Replacements in a nanobody directed at an F-box associated domain-containing protein

The target was an F-box associated domain-containing protein from Brassicaceae, possibly a single domain of it: MDTDWPWFSYAVIDNLLCNYIEGGFRWYDTNARVWKGLKGVKGLPKFPRYIARLADYGGKMAVFWERVLASTGFKDKMILCAVIALERRNSEEIWGKVEWHDTVLTVSKSCRVDYALATTV

The starting binder was a nanobody, numbered sequentially along its chain: QVQLVESGGALVQPGGSLRLSCAASGFTLSYFVVRWYRQAPGKEREWVAGMDLLDGATSYEDSVKGRFTISRDDARNTVYLQMNSLKPEDTAVYYCNVLGRREYWGQGTQVTVSS

All structures and changes in binding were computed, and none was checked by experiment.

Trial 1 combined L99Q and R101Y in the binder's CDR3. L99 had rested against target V68, while R101 had contacted target W7 and Y50 and hydrogen-bonded to Y50 through its backbone. The variant was predicted to bind worse than the starting design, which remained the baseline. It could not be placed reliably on the target, so the cause was unclear.

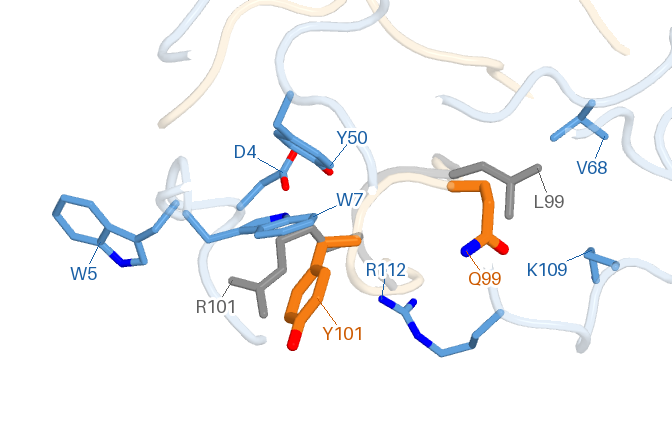
L99Q and R101Y overlaid on the earlier design's pose near target W7, Y50 and V68, with old side chains gray, new ones orange and target residues blue. Here and below, any dashes link polar atoms that lie close in one sampled model; the text counts only contacts that most of the models share.

Trial 2 made Y31D and F32L in CDR1, where both rings had lain against target R49, and F32 also against Y50. This design came out far ahead in the prediction and became the baseline. D31 stayed against R49, adding a salt bridge and a hydrogen bond to its backbone. L32 retained both contacts, and the backbone of binder T28 gained a hydrogen bond to R49. Pairing a carboxylate with the arginine plausibly drove the gain, although neither replacement was tested alone.

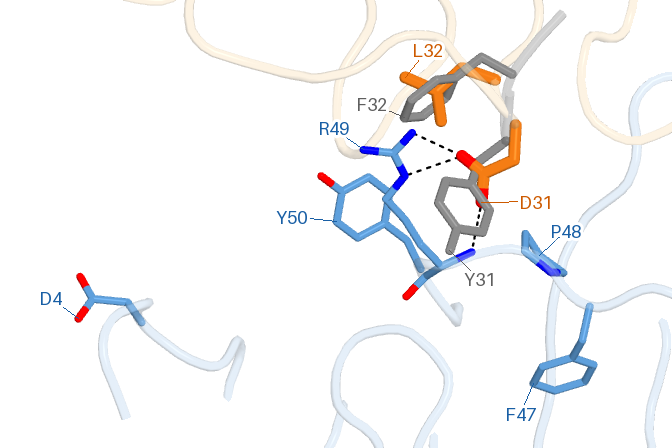
Y31D and F32L beside target P48, R49 and Y50.

Trial 3 introduced L29W and L32Q. Binder L29 had only grazed target R49, whereas L32 had packed against R49 and Y50. The pair was expected to hurt binding and was dropped. Neither new residue held a steady contact, and binder T28 lost its hydrogen bond. Polar glutamine may have suited the site poorly, or bulky tryptophan may have distorted the loop.

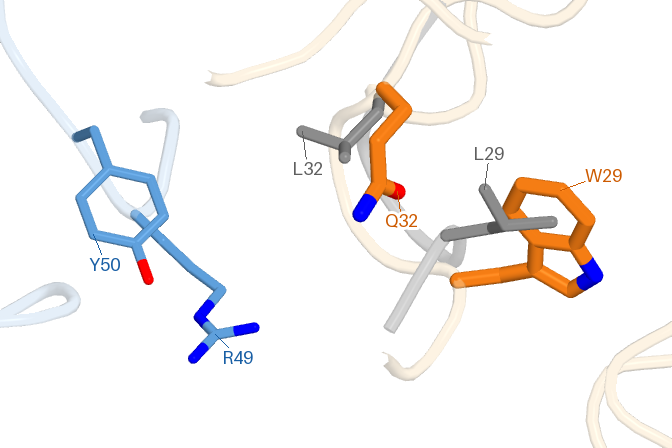
L29W and L32Q with target R49 and Y50.

Trial 4 tested R35F. The binder's arginine had touched target F74 while sitting near the like charge of target K109. The variant was a better predicted binder, and F35 joined D31 and L32 in the baseline. F35 kept the F74 contact, though binder S59 lost its hydrogen bond to the backbone of target A70. The neutral ring probably relieved repulsion while suiting its aromatic neighbor.

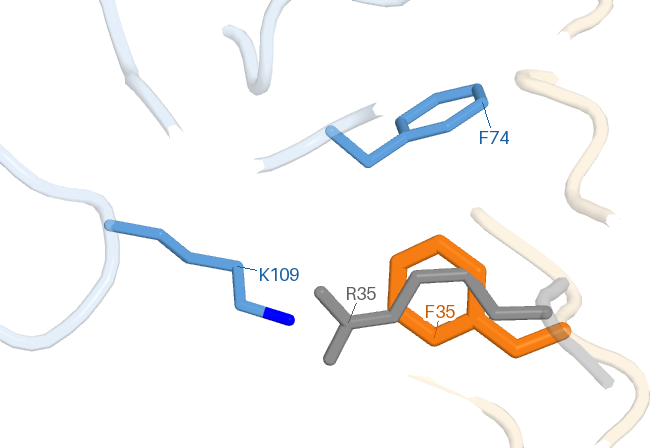
R35F near target F74 and K109.

Trial 5 made L29R, at a position on the fringe of target R49. The design was predicted to bind far worse than the baseline. R29 remained peripheral, and although binder R101 gained contact with target W7, binder T28 and L32 lost their interactions with R49, and L54 left target F47. A positive charge near R49, or the loss of a leucine supporting the loop, may have unsettled CDR1.

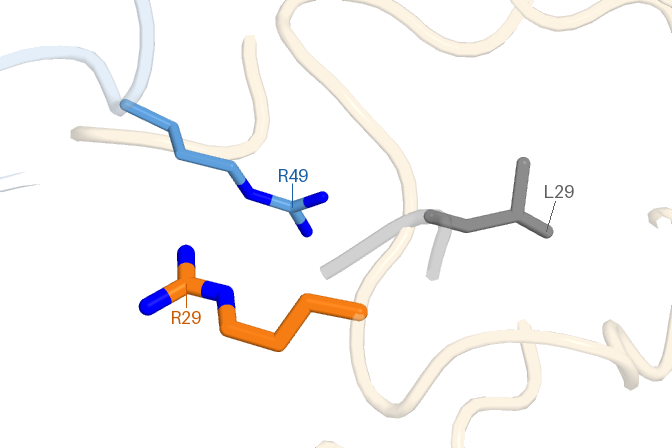
L29R alongside target R49.

Trial 6 paired G100R with Y104M in CDR3, where the original residues had brushed target Y50 and D2, respectively. The result was inferior by the score. R100 still only skimmed Y50 and M104 found no steady partner, though binder R101 reached target W7. These small shifts did not explain the decline.

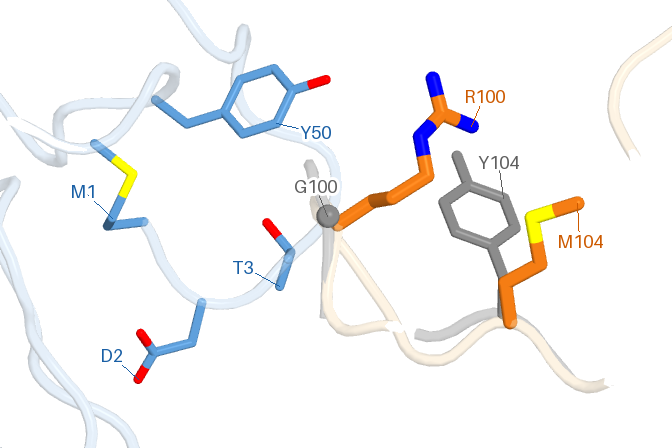
G100R and Y104M with target M1, D2 and Y50.

Trial 7 combined S30D and G100S, replacing residues in marginal contact with target R49 and Y50, respectively. It came out far behind in the prediction. D30 formed a salt bridge with R49 and binder D31 reached target P48, but S100 had no lasting contact and binder L32 lost both R49 and Y50. The added charge pair apparently could not offset the lost packing, which either replacement might have caused.

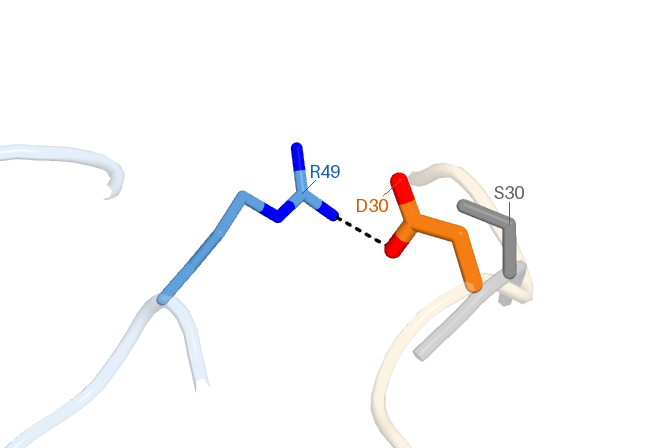
S30D next to target R49.

Trial 8 tested D52N in CDR2, where the aspartate had formed a salt bridge with target R67. The variant was a far poorer predicted binder. N52 lay only loosely against target R67, V68 and F74, and binder L54 lost R67, although S59 regained its hydrogen bond to target A70. Because asparagine is nearly the same size as aspartate, the negative charge was probably what mattered.

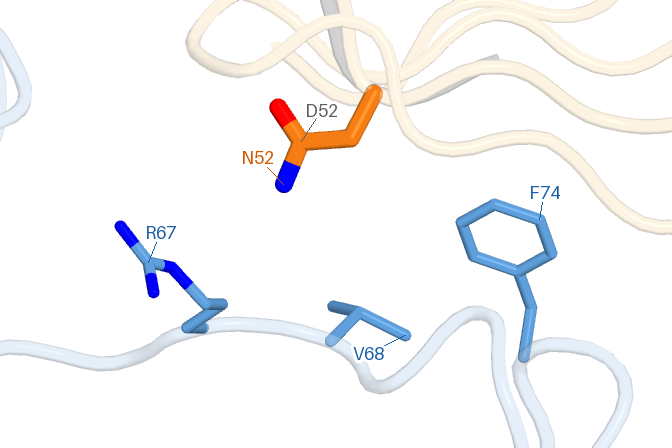
D52N among target R67, V68 and F74.

Trial 9 introduced D52W and R101N. In the baseline, D52 paired with target R67, and R101 lay against target D2, P6 and Y50. The combination was expected to hurt binding greatly. No reliable arrangement of the complex emerged. Losing the charge at position 52 was a likely contributor, given trial 8, but the effect of R101N could not be separated.

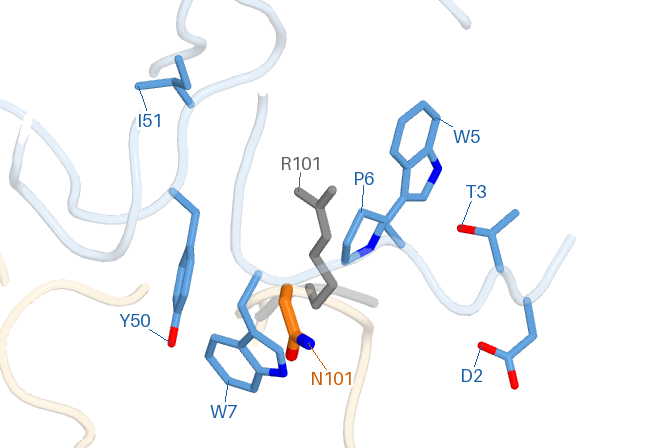
R101N with target D2, P6, W7 and Y50.

Trial 10 made A57L, at a CDR2 position in light contact with target A70 and F74. Predicted binding was about the same, and the baseline was retained. Leucine engaged those residues no more closely, though binder D52 gained contact with F74. The position seemed too peripheral for the extra bulk to matter.

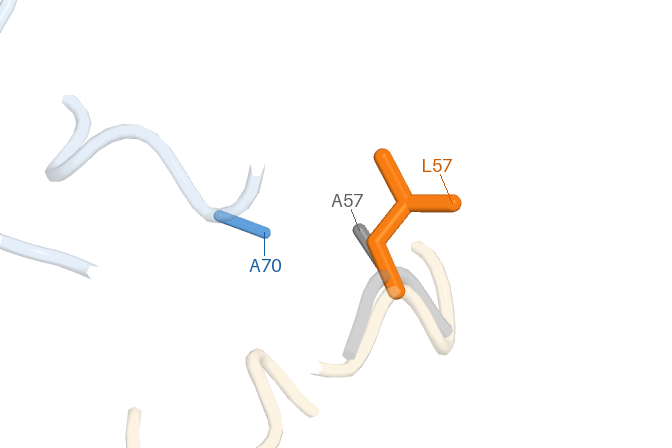
A57L beside target A70.

Trial 11 tested L54Y. The binder's leucine had nestled among target K46, F47, P48 and R67. The variant was predicted to bind worse. Tyrosine kept K46 and R67 but lost F47 and P48, suggesting that its long, flat side chain fitted this nonpolar patch less well than a compact, branched one.

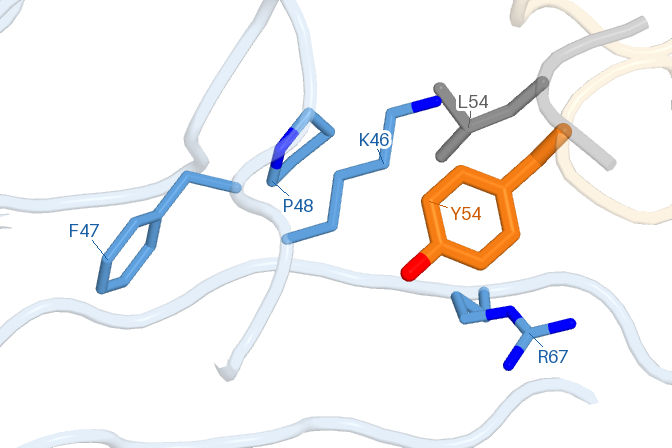
L54Y with target K46, F47, P48 and R67.

Trial 12 combined F27W and F35V. Binder F27 had grazed target M1 and D2, and F35 had leaned on target F74. This design came out behind in the prediction. W27 lightly touched target Y50 instead, and V35 still met F74. Binder S59 recovered its hydrogen bond to target A70, and binder E103 formed a salt bridge with target K109. Valine's smaller surface or tryptophan's bulk may have outweighed these additions.

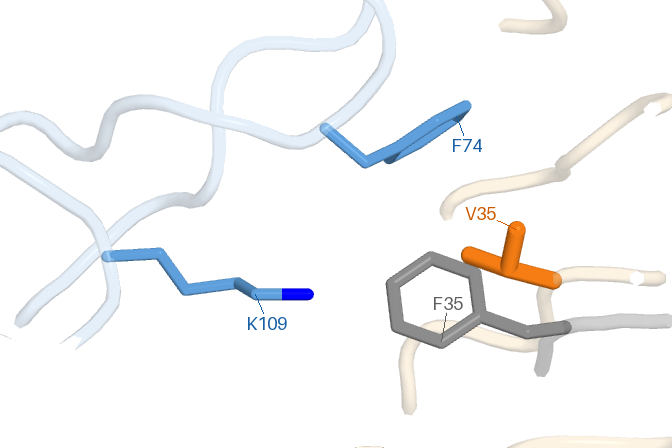
F35V near target F74 and K109.

Trial 13 made D55G and T58E in CDR2. D55 had formed a salt bridge with target R67, while T58 had scarcely reached target A70 and F74. The variant was far inferior by the score. G55 made no steady contact and E58 stayed marginal, though binder V33 gained target V68. The missing salt bridge was a likely cause, perhaps compounded by glycine's flexibility.

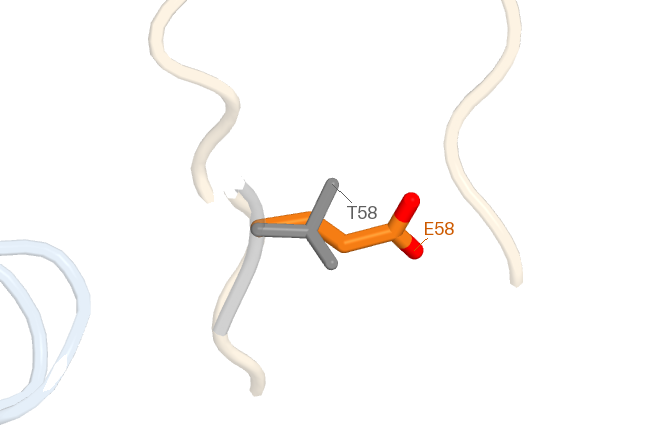
T58E, with no target residue close enough to be drawn.

Trial 14 tested G100I, replacing the glycine at the edge of target Y50. The result was a poorer predicted binder. Isoleucine settled against Y50, and binder V33 and L99 both gained target V68, so the contacts did not account for the outcome. Every variant lacking G100 had fallen behind, suggesting that CDR3 might need a backbone shape that glycine adopts most easily.

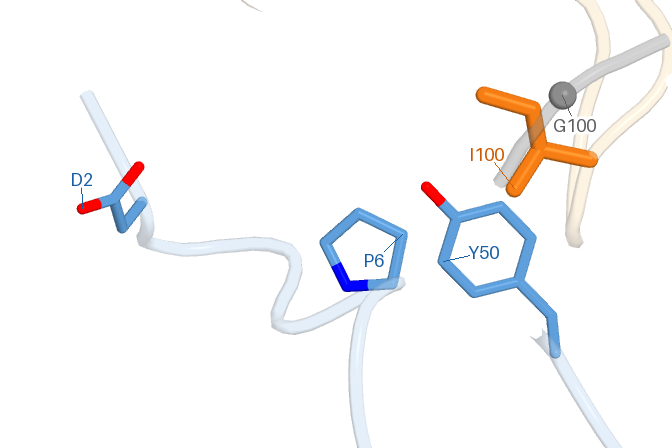
G100I with target D2, P6 and Y50.

Trial 15 made L32Y, where the leucine had contacted target R49 and Y50. The replacement was expected to hurt. Y32 retained only Y50, and binder T28 lost its hydrogen bond to R49, although binder V33 and L99 gained target V68. That bond had also been absent with F32, so an aromatic ring here may have kept CDR1 from seating closely.

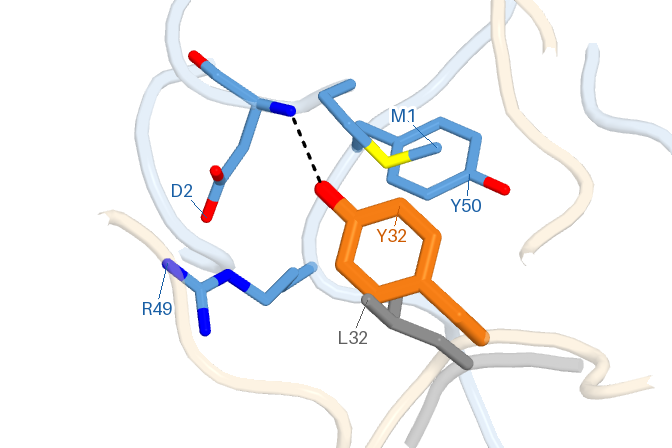
L32Y beside target R49 and Y50.

Trial 16 paired D55L with R101A. D55 had been a salt-bridge partner of target R67, and R101 had covered target D2, P6 and Y50. The design was predicted to bind worse. L55 hardly met R67, A101 kept only Y50, and binder L32 lost target R49. These losses apparently outweighed a new backbone hydrogen bond from binder D31 to R67 and added packing on target V68.

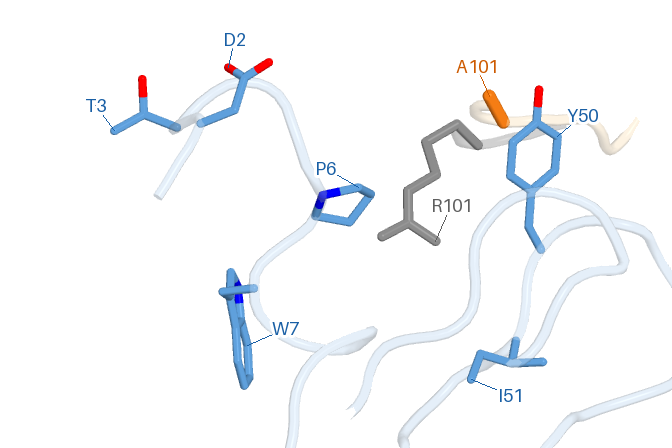
R101A with target D2, P6 and Y50.

The best design overall was that of trial 4, carrying Y31D, F32L and R35F. It was predicted to bind far better than the starting design, and its interface was modelled with moderate confidence.

Its sequence was: QVQLVESGGALVQPGGSLRLSCAASGFTLSDLVVFWYRQAPGKEREWVAGMDLLDGATSYEDSVKGRFTISRDDARNTVYLQMNSLKPEDTAVYYCNVLGRREYWGQGTQVTVSS

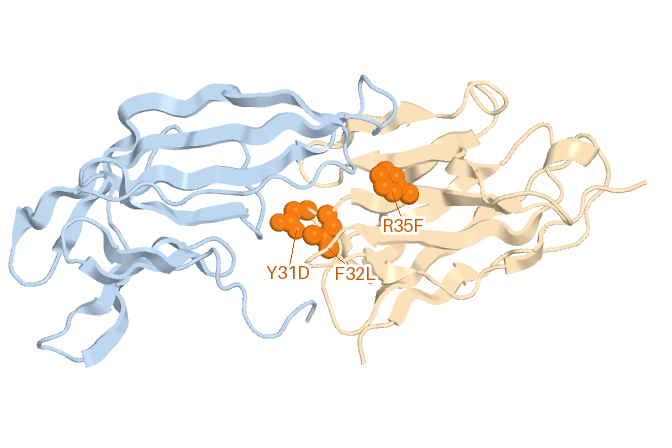
The whole final complex, with the target pale blue, the binder pale orange and the side chains from Y31D, F32L and R35F as orange spheres.

Overall, the predictions favored a binder that met the target's arginines with acidic side chains and packed closely beside them. Binder D31 and L32, introduced together, engaged target R49 and Y50, supported by the T28 backbone. Binder D52 and D55 paired with target R67, with the clearest evidence for charge at position 52, and a leucine at 54 fitted against target K46, F47 and P48. Near target F74 and K109, phenylalanine was preferred to arginine at binder position 35. The long side chain of binder R101 covered target D2, P6 and Y50, though its contribution was never isolated.

The predictions disfavored tyrosine at binder positions 32 and 54, as well as every variant that removed a CDR2 acid facing R67 or replaced L29 or G100. Additional contacts did not improve predicted binding when they came at the expense of these features.